# Nanobody swaps against an Rha family transcriptional regulator

The target is an Rha family transcriptional regulator from Flavobacteriaceae, possibly a single domain of it.

Target: MATMDITLINDCITSRDLAEFTRKRHSDVLRDIREMEKSWKNYTKRSFSLSDYNDRTGRKQPMYKLEKREILFILSKYDDELRAMIIIRLDHLEQKEKERVRIMEIELSYVDNRSDIEERHPKRKW

Starting nanobody, numbered sequentially along the chain: QVQLQESGGGLVQAGGSLRLSCTVSGRTGDVFALGWFRQAAGKGREFVAAMIWRTGSTYHTDSVKGRFTISKDSAKNTMYLQMNSLKPEDTAVYYCAHVDEVNDLYPEENYDNWGQGTQVTVSS

Here is the predicted structure of the unmutated complex.
């Protein structure tokens, strides 16, 4: 399964686009999106947008219209590499934040021991 | 459990109007569809119209397009089918149907819950 390049995602993608990308039947994608919406709505308090399209016989049919974060949420079910990338990136961001906090603690301790240094040589500040 | 209660059927002369009602109970959330199907004597059940509850988007079979209008009253959990310019071929038992998912709304087999039906008879 090809990894989707998130930098190429515009404002919205339809559930029909997702079906083509994942090589799944649109009806299966619709069912998956409906089930996943339960968790999404509970956490974000937002529902997925619904829309429609005309099928090959000209009949109006329902579909979802999804924004970038919703696309990533749904695609992470089908794409193990995307899911792993998201997890690894979250871990990297967490480690960077821990290091940033640690550096700020060291700077605060240093400023306390050298009370006049803050005014002459400003460093990373809050 | 989802429950459906239909009303509004009856006898009307050709060219007349009727409004059917379908009240939904026993559900949470707004991602579902309600449909109207009809079954003439000796025939299979056929799709008439449907709507997606959350958006109010509507779907109609070609033979009723322009004559029938599907609508809702969210406060009463009720869907309506306004039938105008009725013809004798509209004579049938009309059924309300419910399904929890956004999917192809035209096949009757995609609907999980059904009402008992209400008879509509259009005289010549």
């Amino acid at each position: 399964m090809a990894t989707m390049d998130i930098t190429l995602i515009n404002d919205c993608i339809t559930s029909r686009d997702l079906a083509e990308f994942t090589r799944k039947r649109h009806s299966d994608v619709l069912r998956d999106i409906r089930e996943m919406e339960k968790s999404w709505k509970n956490y974000t308090k937002r529902s997925f947008s619904l829309s429609d399209y005309n099928d090959r016989t000209g009949r109006k049919q329902p579909m979802y219209k999804l924004e970038k974060r919703e696309i990533l949420f749904i695609l992470s079910k089908y794409d193990d590499e995307l899911r792993a990338m998201i997890i690894i990136r979250l871990d990297h961001l967490e480690q960077k934040e821990k290091e940033r906090v640690r550096i700020m603690e060291i700077e605060l301790s240093y400023v306390d021991n050298r009370s006049d240094i803050e005014e002459r040589h400003p460093k990373r500040k809050w | 459990q989802v429950q459906l209660q239909e009303s509004g059927g009856g006898l009307v002369q050709a060219g007349g109007s009727l409004r059917l009602s379908c009240t939904v109970s026993g559900r949470t959330g707004d991602v579902f569809a309600l449909g109207w199907f009809r079954q003439a004597a000796g025939k299979g059940r056929e799709f008439v119209a449907a709507m997606i509850w959350r958006t109010g988007s509507t779907y109609h079979t070609d033979s009723v397009k322009g004559r029938f209008t599907i609508s809702k009253d969210s406060a009463k959990n009720t869907m309506y089918l306004q039938m105008n310019s009725l013809k004798p071929e509209d004579t049938a038992v009309y059924y309300c149907a419910h399904v929890d998912e956004v999917n192809d709304l035209y096949p009757e087999e995609n609907y999980d819950n059904w009402g008992q039906g209400t008879q509509v008879t259009v005289s010549s």

Every structure and binding effect here is computed, not measured.

## Round 1: Leu105Tyr

With Leu105Tyr, predicted binding deteriorates versus the template, the best design so far. The binder's Leu105, in CDR3, rests against target Pro62. The tyrosine variant cannot be placed reliably, perhaps because its ring is too bulky here. The starting design stays.

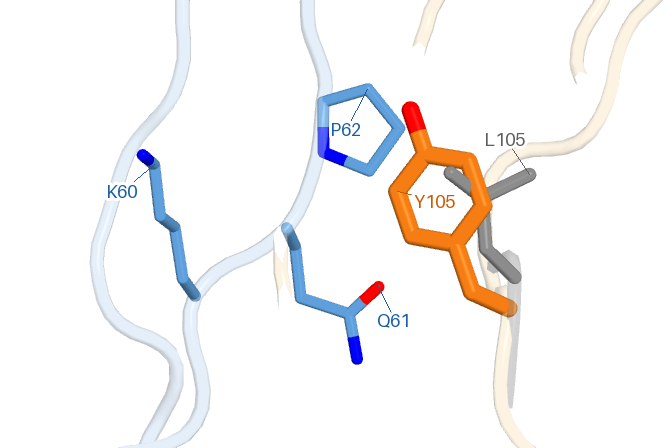
Leu105Tyr laid onto the earlier pose, with the old side chain gray, the new one orange, and target Lys60, Gln61 and Pro62 blue. Each close-up shows one of several predicted models, with close polar atoms joined by dashes; the description keeps to bonds found in a majority of the models.

## Round 2: Tyr59Leu

As far as predicted binding goes, Tyr59Leu is detrimental. In CDR2, the binder's Tyr59 lies along target Lys60, Gln61 and Pro62. Leucine yields no dependable pose, suggesting that it cannot cover this stretch of strand as a flat ring does. Tyrosine stays.

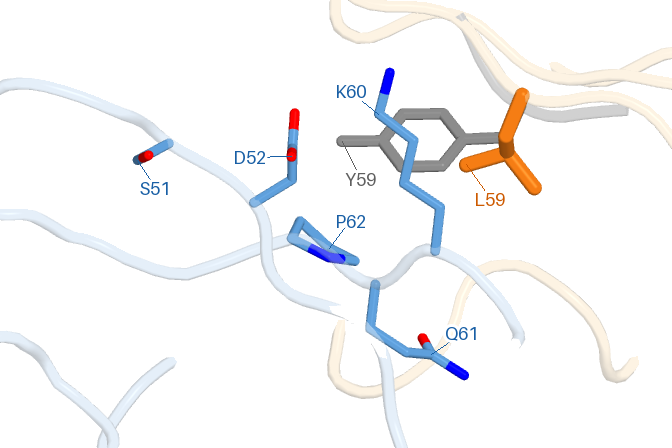
Tyr59Leu laid onto the earlier pose, near target Asp52, Lys60, Gln61 and Pro62.

## Round 3: Thr55Ser, Val102Ile, Asn103Gly, Glu108Pro

Together, Thr55Ser, Val102Ile, Asn103Gly and Glu108Pro increase the binder's predicted affinity. In CDR2, Ser55 keeps threonine's contact with target Leu50. In CDR3, Ile102 retains target Pro62 but loses valine's contacts with Leu50 and Tyr64. Position 103 only grazes the target before and after, and 108 has no lasting contact. These contacts do not explain the gain, and no single swap can claim it. All four enter the template.

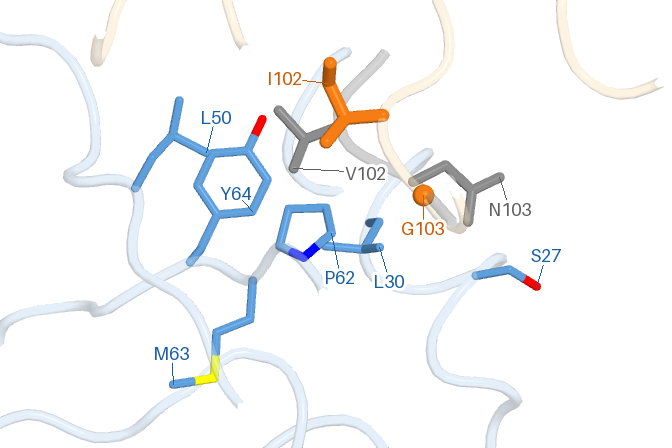
Val102Ile and Asn103Gly near target Leu30, Leu50, Pro62 and Tyr64.

## Round 4: Ser57Tyr, Ile102Ala

The pair Ser57Tyr and Ile102Ala disfavors binding in the prediction. The template's Ser57, in CDR2, hydrogen-bonds to target Asp52, while its Ile102 meets target Pro62. The variant's placement is uncertain. Crowding at 57 or lost packing at 102 could be responsible, and neither swap is kept.

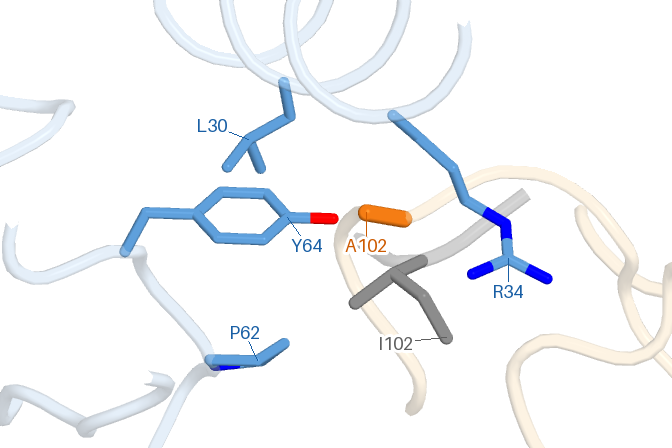
Ile102Ala with target Leu30, Arg34, Pro62 and Tyr64.

## Round 5: Val31Pro, Arg54Asn, Ser55Ile, Ser57Gly

Val31Pro, Arg54Asn, Ser55Ile and Ser57Gly make the binder's predicted binding far inferior to the template's. The binder's Val31, in CDR1, touches target Arg34, and its two serines meet target Leu50 and Asp52. Its Arg54, in CDR2, hydrogen-bonds to target Ser47 and forms a salt bridge with Glu37, despite the like-charged Lys41 nearby. No credible pose emerges. Neutral asparagine cannot form that bridge, but this is only one possible cause, and the set is dropped.

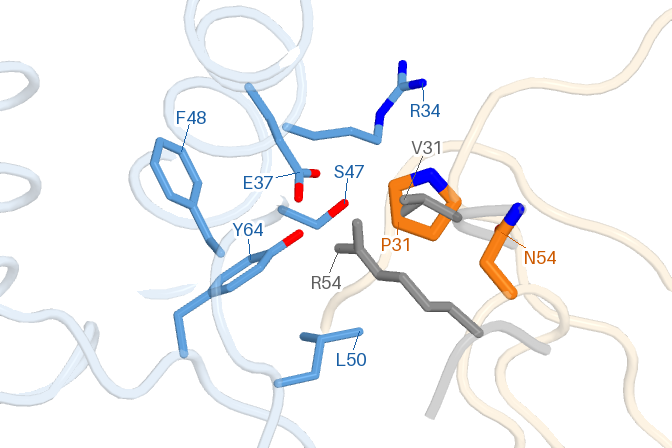
Arg54Asn and Val31Pro near target Arg34, Glu37, Ser47 and Leu50.

## Round 6: Ser57Leu

Compared with the template, the binder carrying Ser57Leu shows a large loss of predicted affinity. Leucine has no hydroxyl to offer target Asp52, and the model finds no convincing placement. A greasy side chain beside a carboxylate is probably a poor match, so serine stays.

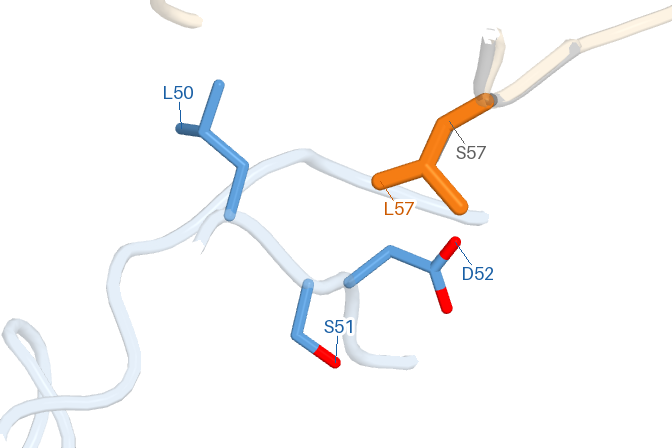
Ser57Leu beside target Leu50, Ser51 and Asp52.

## Round 7: Ser55Glu

With Ser55Glu, predicted binding declines versus the template. The binder's Ser55 sits against target Leu50, whereas the glutamate variant has no trustworthy pose. Putting a carboxylate against a hydrophobic side chain may cost too much lost hydration. The swap is discarded.

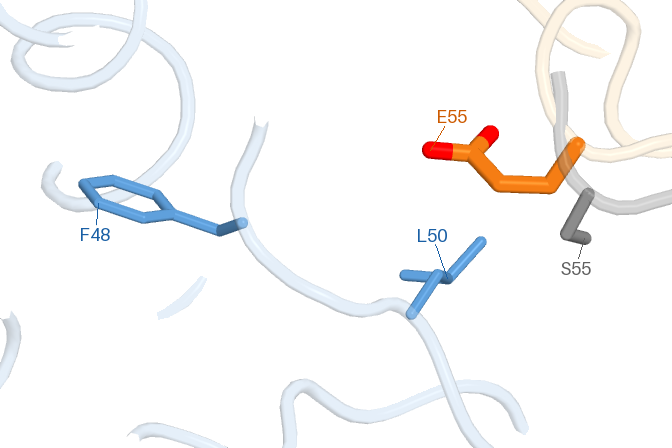
Ser55Glu beside target Phe48 and Leu50.

## Round 8: Ser55Tyr

For predicted binding, Ser55Tyr is roughly neutral. The binder's Tyr55 keeps the contact with target Leu50 and adds hydrogen bonds to Glu37 and the Phe48 backbone. Elsewhere, binder Val31 gains a backbone hydrogen bond to target Arg34, while binder Ile102 and Asp104 pack against target Leu50 and Gln61, respectively. Position 55 apparently has room for a ring, but extra contacts need not improve a prediction. The template keeps serine.

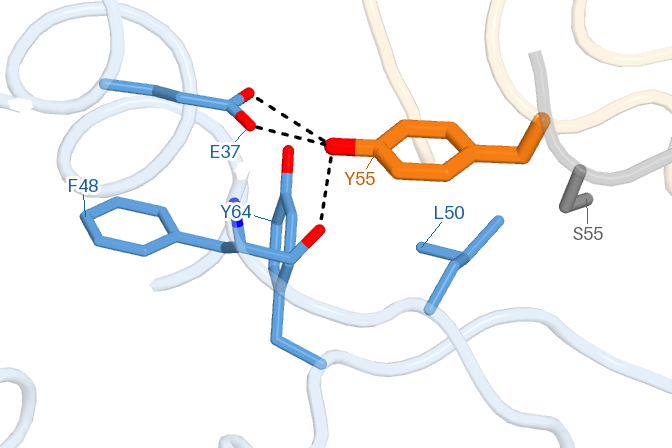
Ser55Tyr with target Glu37, Phe48, Leu50 and Tyr64.

## Round 9: Thr58Ala, Asp100Glu, Asp104Glu, Tyr106Met

Combining Thr58Ala, Asp100Glu, Asp104Glu and Tyr106Met sharply decreases the binder's predicted affinity. In the template, Thr58 makes a backbone hydrogen bond to target Lys60, Asp100 brushes target Arg34, and Asp104 hydrogen-bonds to target Gln61. The binder's Tyr106 lies across target Arg59, Lys60 and Gln61 and bonds to the Lys60 backbone. The variant cannot be positioned reliably. Three swaps disturb partners of one target strand, which may explain the drop, and none is kept.

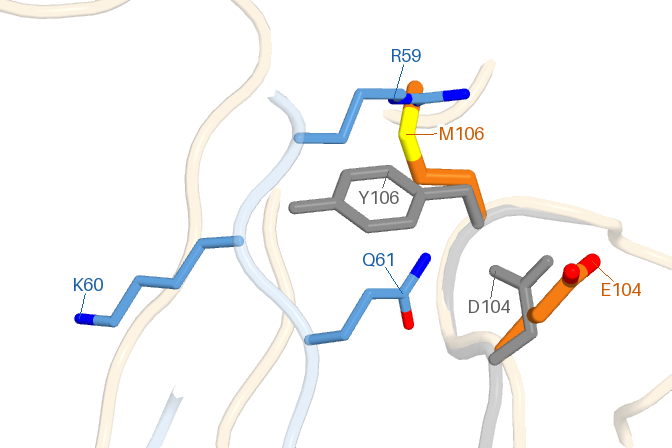
Tyr106Met and Asp104Glu laid onto the earlier pose, with target Arg59, Lys60 and Gln61.

## Round 10: Ser57Asp

Ser57Asp in CDR2 is predicted to disfavor binding. It replaces the hydroxyl bonded to target Asp52 with another negative charge. Repulsion is a plausible reason, though no dependable pose is available to show it. Serine remains.

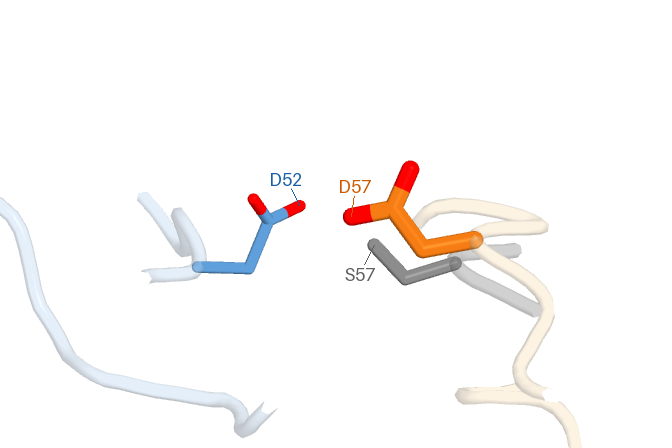
Ser57Asp beside target Asp52.

## Round 11: Leu105Val

In predicted binding, Leu105Val makes the binder superior to the template. In this template, Leu105 only skims target Gln61. Val105 packs against target Pro62, and binder Ile102 gains contact with target Tyr64. Set beside the tyrosine of round 1, this suggests that a compact hydrophobic side chain fits best. Val105 is carried forward.

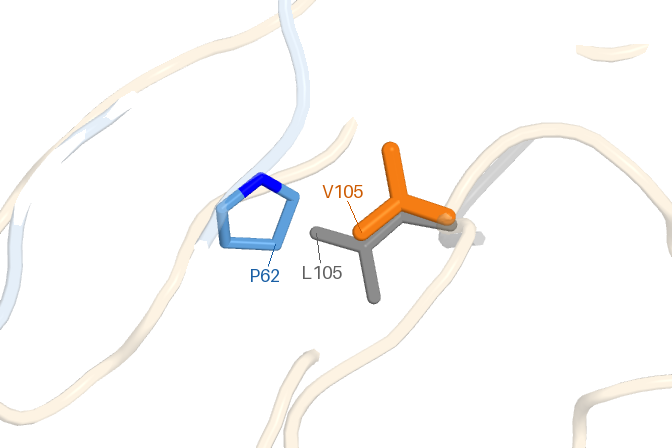
Leu105Val beside target Pro62.

## Round 12: Arg54Val, Asp100Gly, Glu101Lys, Gly103Leu

Relative to the template, the binder carrying Arg54Val, Asp100Gly, Glu101Lys and Gly103Leu shows a steep loss of predicted affinity. The template's Arg54, Asp100 and Glu101 form salt bridges with target Glu37, Arg34 and Arg31, respectively, while its Gly103 makes only glancing contact. The swaps remove or reverse those charges, and no believable complex results. Lost charge pairing on this target helix is a likely contributor, but the effects cannot be separated. The template stands.

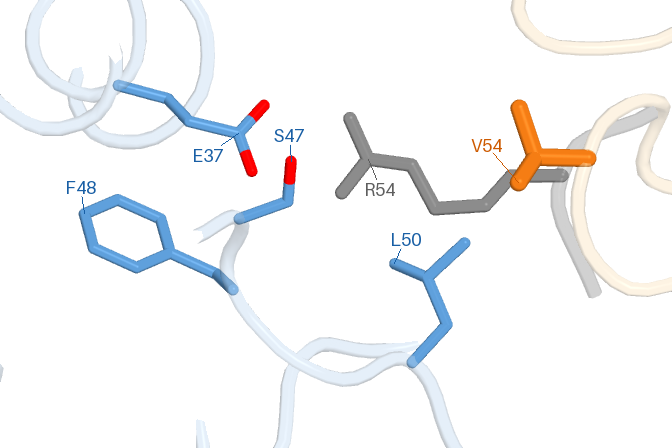
Arg54Val laid onto the earlier pose, with target Glu37, Ser47, Phe48 and Leu50.

## Round 13: Ile52Val, Ser55Arg, Ser57Ile, Glu101Ile

With Ile52Val, Ser55Arg, Ser57Ile and Glu101Ile, predicted binding deteriorates greatly. In the template, these positions meet target Pro62, Leu50, Asp52 and Arg31, in that order. The variant's pose is unresolved. Isoleucine at 57 echoes the leucine of round 6, but the other swaps may contribute too. All are dropped.

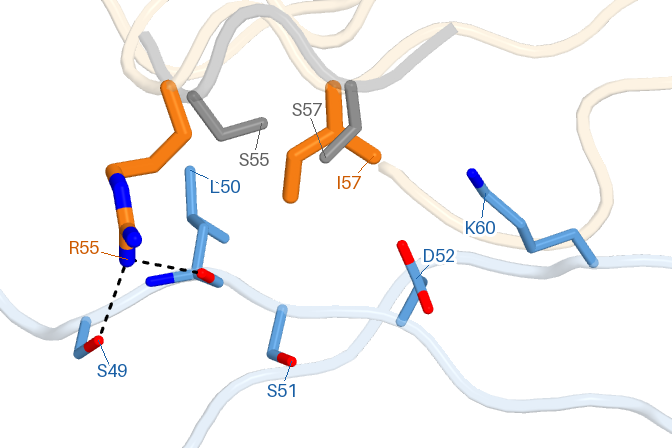
Ser57Ile and Ser55Arg near target Leu50, Asp52 and Lys60.

## Round 14: Ser55Thr, Ile102Val, Val105Gly, Pro108Glu

As a group, Ser55Thr, Ile102Val, Val105Gly and Pro108Glu are strongly detrimental to predicted binding. The template's Ser55 touches target Leu50, its Ile102 meets target Leu30, Pro62 and Tyr64, and its Pro108 has no steady partner. Three swaps restore starting residues, while Val105Gly removes a side chain resting on target Pro62. With no reliable pose, the reversions, the glycine or both could be the cause. None is adopted.

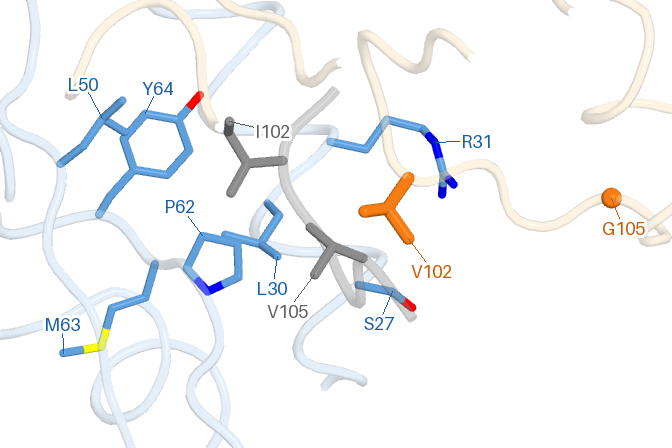
Ile102Val and Val105Gly laid onto the earlier pose, near target Leu30, Leu50, Pro62 and Tyr64.

## Round 15: Val31Ile

The Val31Ile swap leaves the binder's predicted affinity about the same. Either side chain merely grazes the target around Arg34. Binder Asp30 gains a backbone hydrogen bond to that arginine, binder Phe32 reaches target Leu50 and Pro62, and binder Arg54 is no longer close to target Lys41. However, binder Ser55 and Ser57 lose their contacts with target Leu50 and Asp52. These shifts may cancel out. Valine stays.

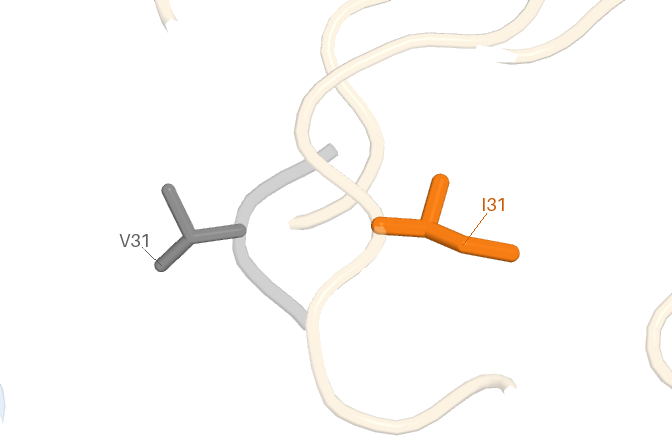
Val31Ile, with the old binder laid onto the new pose and no target residue close enough to draw.

## Round 16: Ser57Asp

Ser57Asp, now in the template containing Val105, disfavors predicted binding. This time a pose is available, with the binder's Asp57 close to the like-charged target Asp52 in place of serine's hydrogen bond. Binder Tyr59 also loses its hydrogen bond to that aspartate, and binder Asp100 its salt bridge with target Arg34. This supports the repulsion inferred in round 10, and serine is retained.

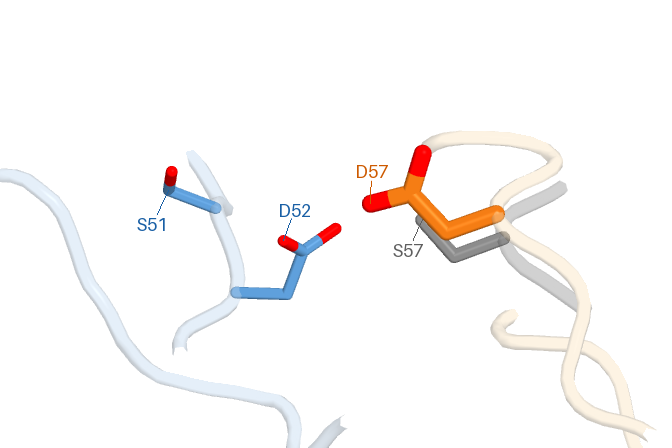
Ser57Asp beside target Ser51 and Asp52.

## Round 17: Gly29Ser, Val99Thr

Gly29Ser and Val99Thr together make the binder superior to the template in predicted binding. Neither position, in CDR1 and CDR3 respectively, holds a steady target contact before or after. Target Arg34 trades its salt bridge with binder Asp100 for one with Glu101. Binder Val105 gains a backbone hydrogen bond to target Gln61, while binder Ile102 loses target Tyr64. The effect may be indirect, through loop shape, and cannot be assigned to either swap. Both join the template.

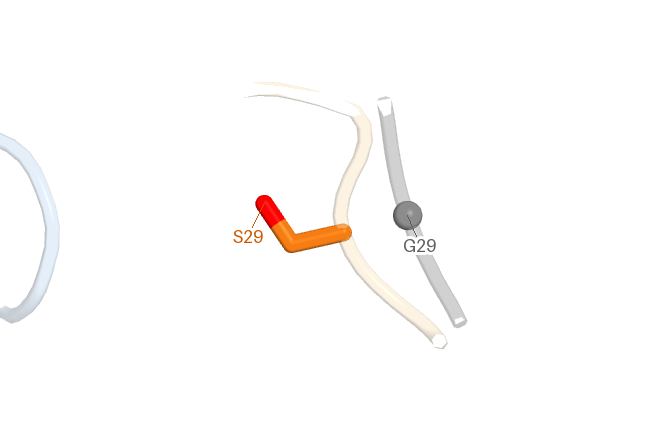
Gly29Ser, with no target residue close enough to draw.

## Round 18: Tyr59Ala, Asp100Met, Gly103His, Val105Ala

Against the template, the binder carrying Tyr59Ala, Asp100Met, Gly103His and Val105Ala shows a large loss of predicted affinity. The template's Tyr59 bonds to target Asp52 and covers Lys60 through Pro62. Its Asp100 engages target Arg34, its Val105 meets target Gln61 and Pro62, and its Gly103 hardly reaches the target. The variant has no secure placement. The two alanines may strip away too much packing, though no swap is isolated. The set is discarded.

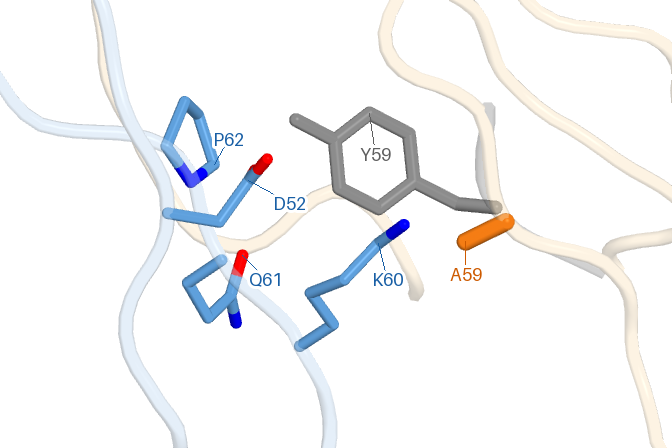
Tyr59Ala laid onto the earlier pose, with target Asp52, Lys60, Gln61 and Pro62.

## The final design

The best design is the template from round 17, carrying Gly29Ser, Thr55Ser, Val99Thr, Val102Ile, Asn103Gly, Leu105Val and Glu108Pro. Its predicted binding is far better than the start's, although confidence in the modelled interface is only moderate.

Final sequence: QVQLQESGGGLVQAGGSLRLSCTVSGRTSDVFALGWFRQAAGKGREFVAAMIWRSGSTYHTDSVKGRFTISKDSAKNTMYLQMNSLKPEDTAVYYCAHTDEIGDVYPPENYDNWGQGTQVTVSS

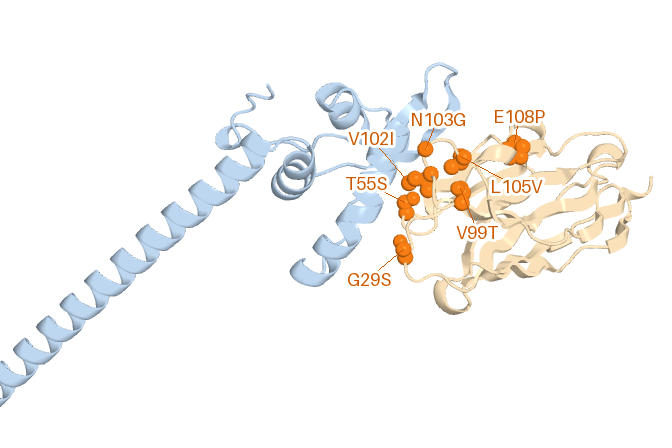
The final complex, with the target pale blue, the binder pale orange, and side chains that differ from the start as orange spheres.

## What this target wants from a binder

The predictions favor a binder that covers the target strand from Arg59 to Pro62. Binder Tyr59 and Tyr106 supply flat rings, Thr58 and Asp104 add hydrogen bonds, and hydrophobic Ile52, Ile102 and Val105 gather around target Pro62. Single swaps support tyrosine over leucine at 59, and compact valine at 105.

Beside target Asp52, they favor a small hydroxyl side chain at binder position 57. Against target Leu50, position 55 accepts uncharged serine or tyrosine. On the target helix, the models pair binder Arg54 with Glu37, and binder Asp100 and Glu101 with the basic patch of Arg31 and Arg34, though these binder residues are only ever changed in groups.

The predictions argue against acids at binder positions 55 and 57, leucine at 57 or 59, a bulky ring at 105, and replacing several contact residues at once.